User: The target is an NADPH-dependent FMN reductase-like domain-containing protein from Bacillota. How does this 94-residue minibinder sit on it?

Target: MIKSMGTLFVFWTGSNFQENGESRMKIGIIVFSKTNNTFSVAKRLRDALADKGLEVEIEQVIPEDDAPGVKPPIVFTNKPDVSPYDVVIFASPVWAFSLAGVMAEYLEQISSLQGKRVFSFVTKQLASKITGGNKANRQIKSAVAVKDGTVEKSFIVSWKNKKREQEIEGLIAEILKAV

Starting design: MSEDEEKVDKNQEEVDKYLDEVAKNPDDEEELDKGLLALYNLLKKYGENVASEAEELAKDTADKIIIKHPELRGKRKELIQHILNKIIEFEKQQ

Co-folded model of the target and the binder:
């Protein structure tokens, strides 16, 4: 029965599921955010992707203790599983001139990103690129590479920048174009 | 990598070195303040508007110190205020 039902399920999925569910990519926006800045960008991106009919979820990385100086291993009260997603978008604040340690530890604990398309964005208060934005994205790129993934594009949103809205709209437009 | 992106990376590497010096001996206030002055001058050299971002800079610098010295996390507020006060002092000396 189960194997026969599995065969019938495969036939049904071959006609309809392949056109809708199997061929539709699943997008996961994996976000760490303490002050809502990063999460608010993730929500706007989720809404834009959903408006184009794409299947997208936001999943929050939530550590038990998000204070600076928490030593690894970091304990997570919510640790998103990336396995369901074909496209993964990592989003994090810049802390202390580099990638927030919570996100760095989360990336270390991923088992594999093989076969997945990866994007990243970081948010920062300081406007200058020399205050950690590029470094944080390089940290994500390196961590993703260790897990057999490749970051296609990375973005920085500077919260004090007068062009912040343009930065957000730009990253949304670029990701919509790429997926 | 464009020449502009390569220059940004080199400048950030220098900022990282100065942050390492700031974080080296935070219990020695004289050494800490010397490192903070050096970092401040480096950011001004690169054309950064330190005064308009002083609170955020103080927070980020304090957190860099705490990452290297986790025993200081209970004094985060005091450390931020010290750094902010030094930035304000440095601005007045311009």

Expert: Binder helix 1 lies against the target's Phe97 and Ile130, with salt bridges to its Lys135 and Arg138. Helix 3 runs along target loops carrying Leu126, Ala96 and Pro68. Nothing here is measured in a lab; the structures and every effect on binding are computed.

User: The first trial pairs V15K with D60F. Binder Val15 touches target Phe97 and Ile130, and binder Asp60 touches target Ala96 and Phe97. Should the pair be avoided?

Expert: Yes, predicted binding drops sharply, and no reliable pose emerges. A charge against hydrophobic residues or a bulky ring could be responsible. The start remains the working design.

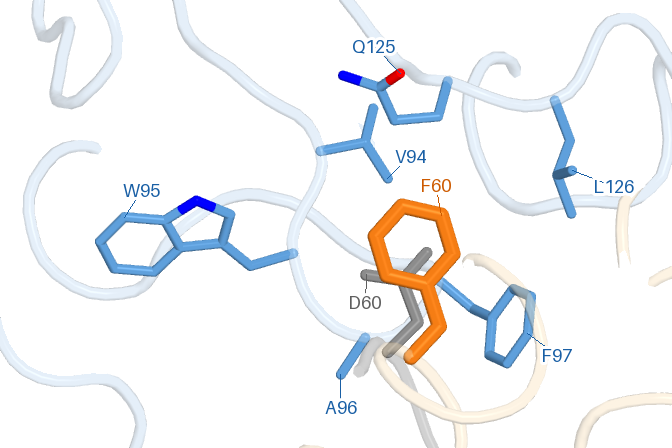
D60F is shown near target Ala96, Phe97 and Leu126, with the old side chain gray, the new one orange and target residues blue. These views use one predicted model apiece and draw its polar contacts as dashes; the text goes by what most predictions agree on, which may be fewer bonds.

User: Could V15L, at that same spot against target Phe97 and Ile130, give the binder a tighter hold?

Expert: Yes, a much tighter hold is predicted. Leu15 keeps both contacts and adds target Thr131, so the longer nonpolar side chain probably fills this patch better. This becomes the working design.

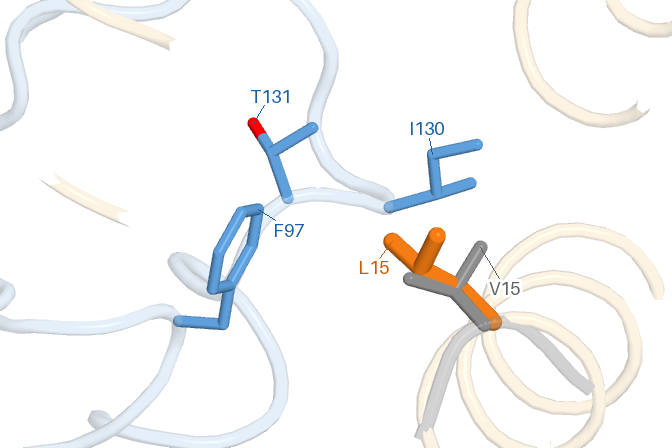
V15L is shown with target Phe97, Ile130 and Thr131.

User: On binder helix 3, Glu53 touches target Leu126 and hydrogen-bonds to the backbone of target Ala127, while Thr61 grazes target Phe97. Does E53F with T61Y leave affinity intact?

Expert: No, predicted affinity falls steeply. Phe53 still meets Leu126 but loses the hydrogen bond, and Tyr61 hardly reaches Phe97. Despite new contacts elsewhere, binder Leu15 leaves Phe97 and binder Leu57 leaves Leu126. Either ring might disturb the fit.

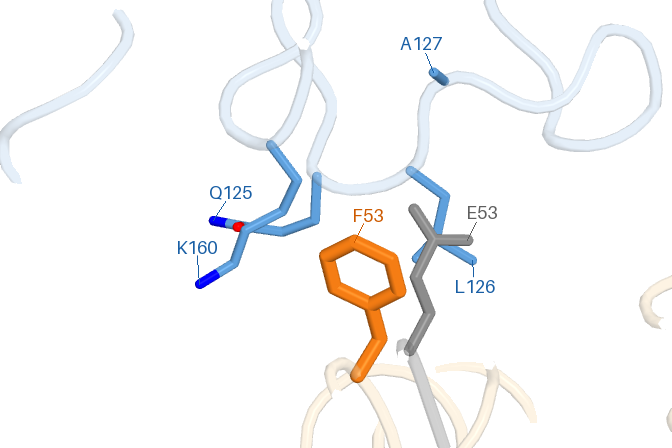
E53F is shown with target Leu126, Ala127 and Lys160.

User: Binder Leu57, on helix 3, rests against target Phe97 and Leu126. Should L57H be avoided?

Expert: Yes, modelled binding is far weaker. His57 keeps only Leu126, and binder Leu15 loses target Ile130 and Thr131. A polar ring probably suits this greasy site poorly.

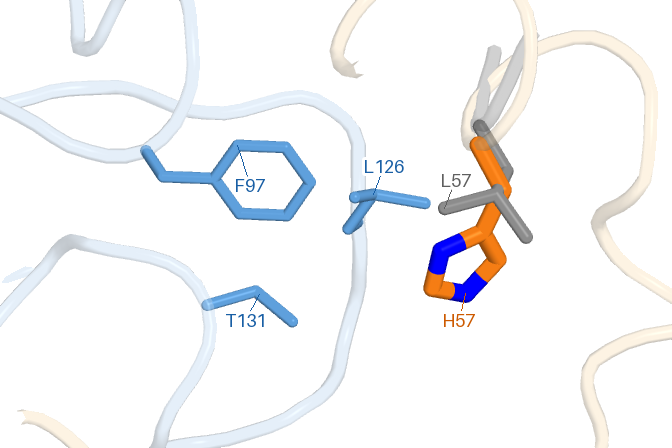
L57H is shown with target Phe97, Leu126 and Thr131.

User: Leu19 on binder helix 1 touches target Phe97, and Glu48 in a binder loop hydrogen-bonds to target Ser128. Could L19K with E48S tighten the hold?

Expert: No, the predicted hold is much looser, with no dependable pose. Lysine may put a charge against Phe97, or serine may fall short of Ser128; the trial cannot separate them.

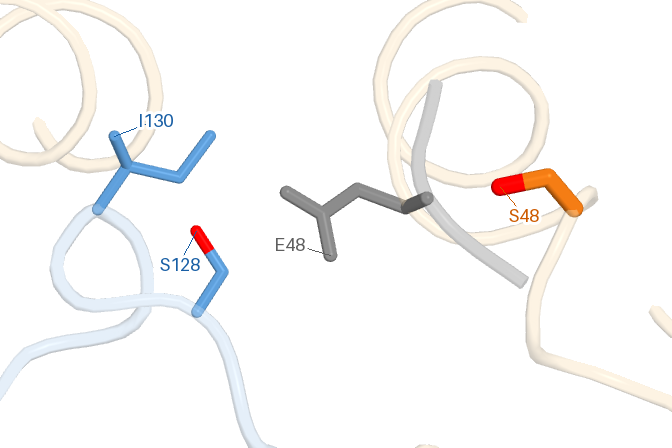
E48S is overlaid on the earlier design's pose, near target Ser128 and Ile130.

User: Does E48D with L57A leave affinity intact? These shorten the binder side chains that reach target Ser128 and the target's Phe97 and Leu126, respectively.

Expert: No, computed affinity drops heavily, and the binder cannot be placed with confidence. Alanine may leave a hydrophobic gap and aspartate may lack reach, but neither is tested alone.

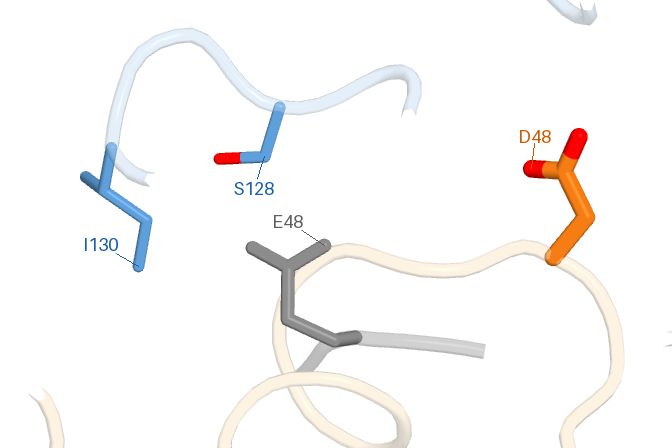
E48D is overlaid on the earlier design's pose, near target Ser128 and Ile130.

User: On binder helix 1, Val8 touches target Lys129 and Ile130, and Leu15 covers target Phe97, Ile130 and Thr131. Should V8S with L15V be avoided?

Expert: Yes, a large loss of binding is predicted. Ser8 hydrogen-bonds to target Asn134, and Val15 touches only Ile130. Binder Gln12 gains hydrogen bonds to the target backbone, which apparently cannot replace the lost nonpolar packing. That fits leucine's earlier advantage, though Ser8 may share the blame.

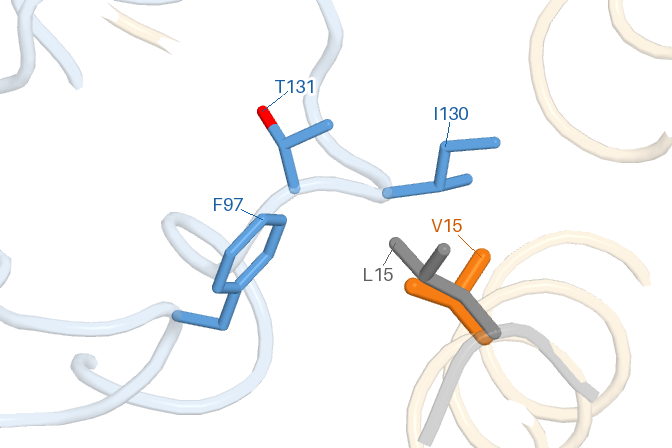
L15V is shown with target Phe97, Ile130 and Thr131.

User: Lys64 on binder helix 3 sits near another positive charge, target Lys135. Could K64S give a tighter hold?

Expert: No, the predicted hold stays similar. Ser64 just brushes target Ala96 and Phe97. Binder Gln12 gains a hydrogen bond to the backbone of target Gly132, but it and binder Leu15 lose target Ile130, perhaps offsetting any relief from repulsion. The working design keeps Lys64.

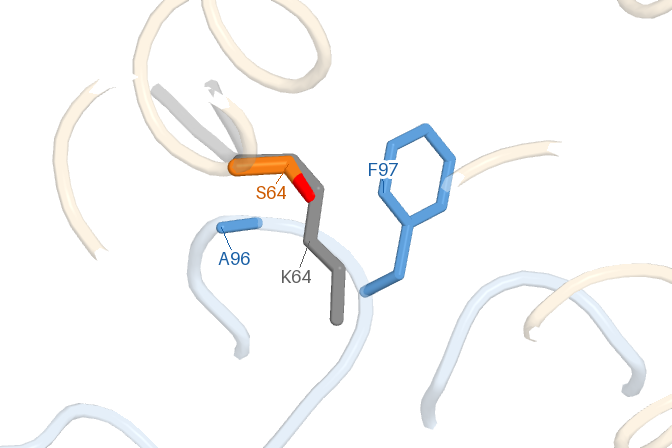
K64S is shown with target Ala96 and Phe97.

User: Does E53D leave affinity intact, given that binder Glu53 reaches target Leu126 and the Ala127 backbone?

Expert: No, predicted affinity drops. Asp53 keeps the charge and the Leu126 contact but loses the hydrogen bond, probably because it is one carbon shorter. Binder Leu57 also parts from Leu126.

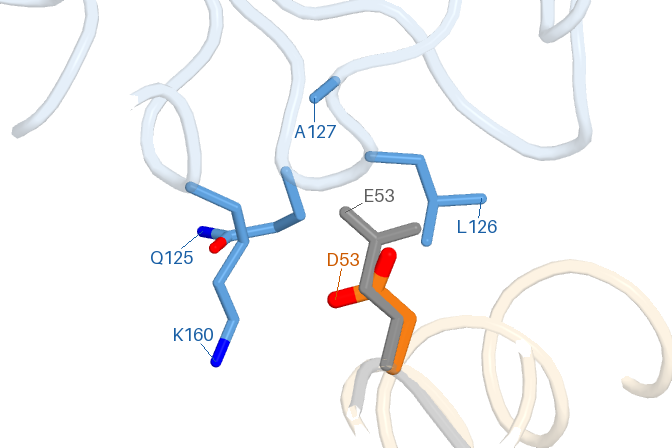
E53D is shown with target Gln125, Leu126 and Ala127.

User: Binder Thr61 only skims target Phe97. Should T61L be avoided?

Expert: Yes, computed binding drops. Leu61 now presses against Phe97, and binder Glu53 gains a contact with target Lys160, so the contacts do not explain the loss.

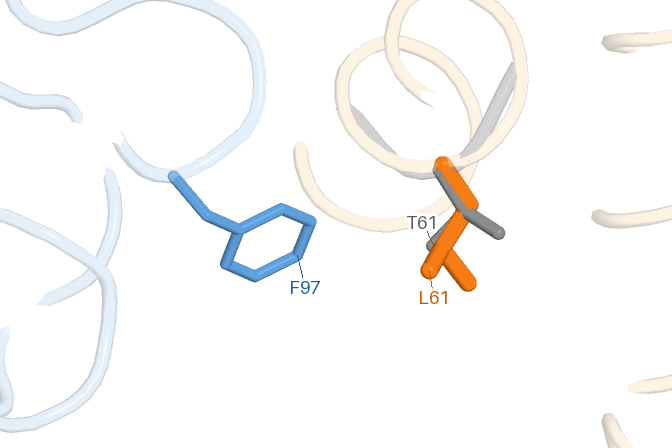
T61L is shown with target Phe97.

User: Could L57M tighten the hold where binder Leu57 meets target Phe97 and Leu126?

Expert: No, a far looser hold is expected. Met57 touches only Leu126, and binder Leu15 loses target Ile130. Methionine is also hydrophobic, which suggests that leucine's branched shape matters.

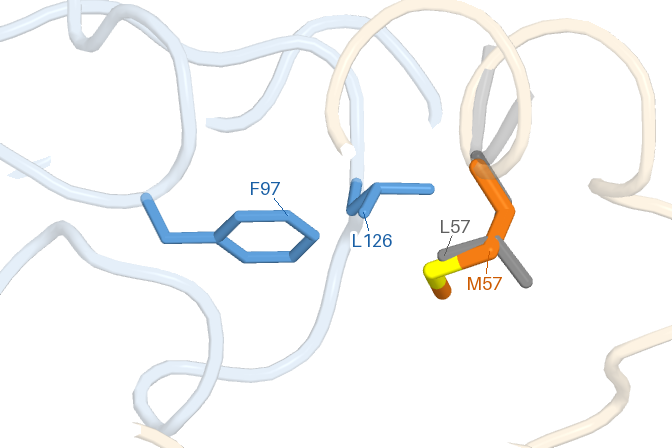
L57M is shown with target Phe97 and Leu126.

User: Asn11 on binder helix 1 lies against target Ile130. Does N11Q leave affinity intact?

Expert: Predicted affinity actually increases. Gln11 touches the same residue, so the contacts offer no clear explanation, though its extra carbon may fit more snugly. N11Q joins V15L in the working design.

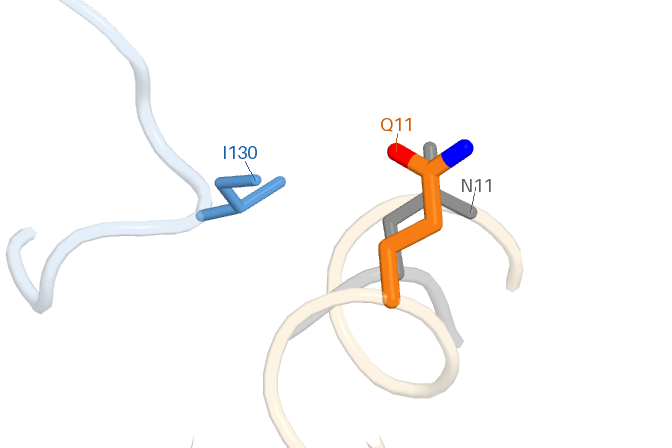
N11Q is shown with target Ile130.

User: Asp20 on binder helix 1 has no lasting contact with the target. Should D20E be avoided?

Expert: Not necessarily; it is predicted to be neutral. Glu20 keeps the charge and likewise finds no steady partner, which probably explains this. The replacement is not carried forward.

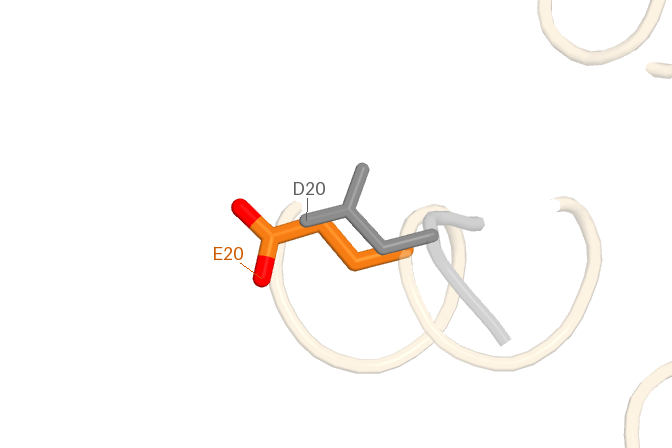
D20E is shown with no target residue near enough to draw.

User: Binder Glu48 hydrogen-bonds to target Ser128, and binder Asp60 touches target Ala96, Phe97 and Leu126. Could E48V with D60E give a tighter hold?

Expert: Yes, the modelled hold is tighter. Val48 trades the hydrogen bond for nonpolar contact with target Ile130. Glu60 stays against Phe97 and Leu126 and reaches the Ala96 backbone with a hydrogen bond. Either replacement could supply the gain, and both enter the working design.

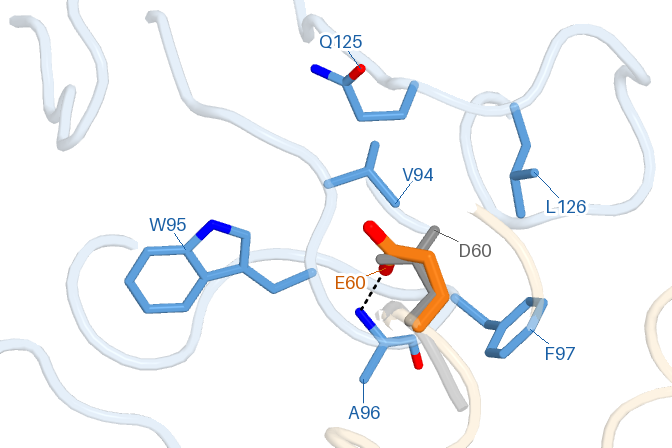
D60E is shown with target Ala96, Phe97 and Leu126.

User: Met1, at the binder's tip, makes no stable target contact. Does M1Q leave affinity intact?

Expert: Yes, predicted affinity is intact, probably because Gln1 also stays unengaged. Elsewhere, binder Glu56 packs against target Lys160 and binder Pro70 against target Lys71, without evident benefit. Met1 stays.

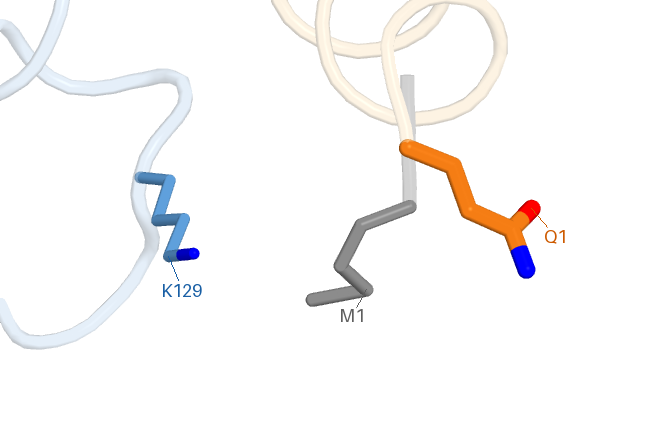
M1Q is shown with target Lys129.

User: Glu56 on binder helix 3 touches target Gln125 and forms a salt bridge with target Lys160. Should E56I be avoided?

Expert: Not necessarily; computed binding is about the same. Ile56 lies against target Gln125, Leu126 and Lys160, so added packing may balance the lost salt bridge. The working design keeps Glu56.

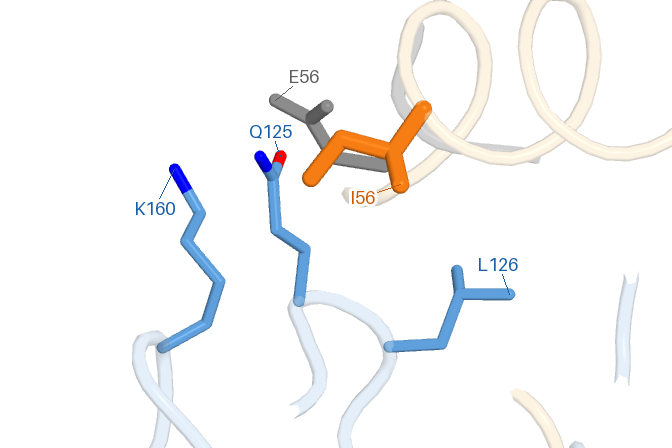
E56I is shown with target Gln125, Leu126 and Lys160.

User: Binder Val48 rests on target Ile130. Could V48H tighten the hold?

Expert: No, the predicted hold is looser. His48 leaves Ile130 and only grazes target Leu126, Ser128 and Thr131. It seems to offer neither valine's packing nor glutamate's hydrogen bond.

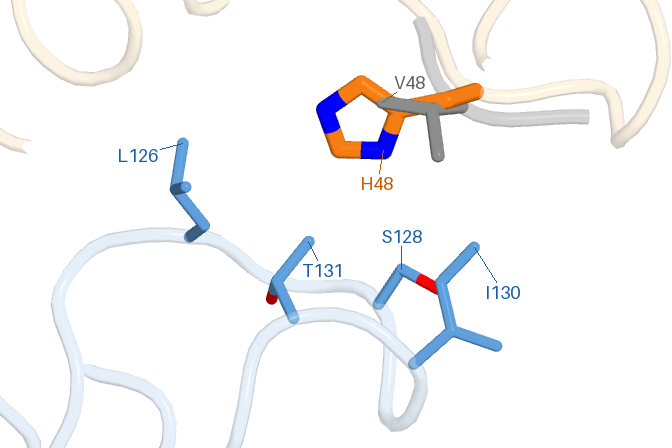
V48H is shown with target Leu126, Ser128, Ile130 and Thr131.

User: Binder Glu53 still touches target Leu126 and bonds to the Ala127 backbone. Does E53L leave affinity intact?

Expert: No, predicted affinity drops sharply. Leu53 contacts target Leu126 and Lys160, but its side chain cannot hydrogen-bond, and binder Leu57 loses Leu126. The phenylalanine and aspartate variants show both losses too, suggesting that the bond helps seat helix 3.

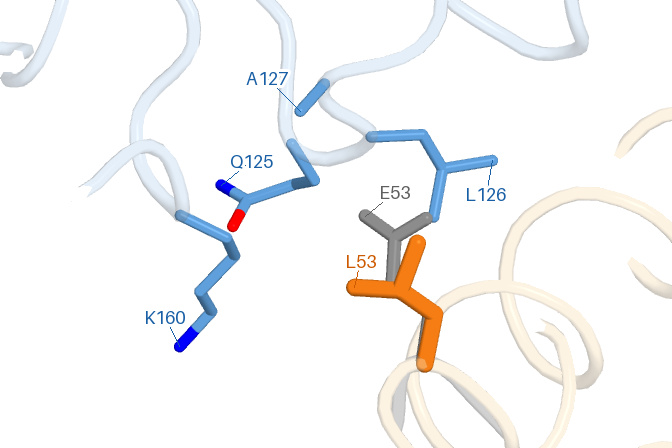
E53L is shown with target Leu126, Ala127 and Lys160.

User: Which design ranks best overall?

Expert: The working design with N11Q, V15L, E48V and D60E. It is predicted to bind far better than the start, with a confidently modelled interface.

Final design: MSEDEEKVDKQQEELDKYLDEVAKNPDDEEELDKGLLALYNLLKKYGVNVASEAEELAKETADKIIIKHPELRGKRKELIQHILNKIIEFEKQQ

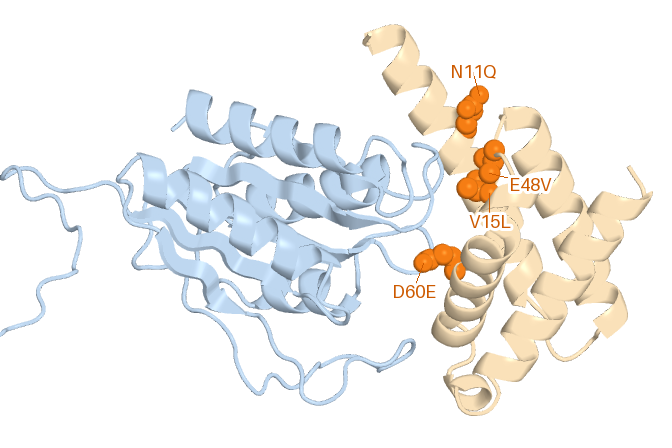
The final complex is shown with the target pale blue, the binder pale orange and side chains that differ from the start as orange spheres.

User: What does this target want from a binder?

Expert: The predictions favor well-fitted cover over the target's Phe97, Leu126 and Ile130. On the binder, that means leucine rather than valine at 15, leucine rather than methionine or histidine at 57, and glutamine rather than asparagine at 11. They also favor glutamate at 53, long enough to bond to the backbone of target Ala127. Binder Val48 and Glu60 help as a pair, offering nonpolar contact and another backbone hydrogen bond.

Binder Val8 and Leu19 add packing, and binder Asp9 and Asp16 pair with target Arg138 and Lys135, though none is tested alone. Binder positions 1, 20, 56 and 64 tolerate the replacements tried.

The predictions argue against shortening binder Glu53 or making it nonpolar, against histidine at 48, and against extra bulk at 61. Lysine at 15 or 19 and phenylalanine at 60 are also suspect, although that evidence comes only from paired replacements.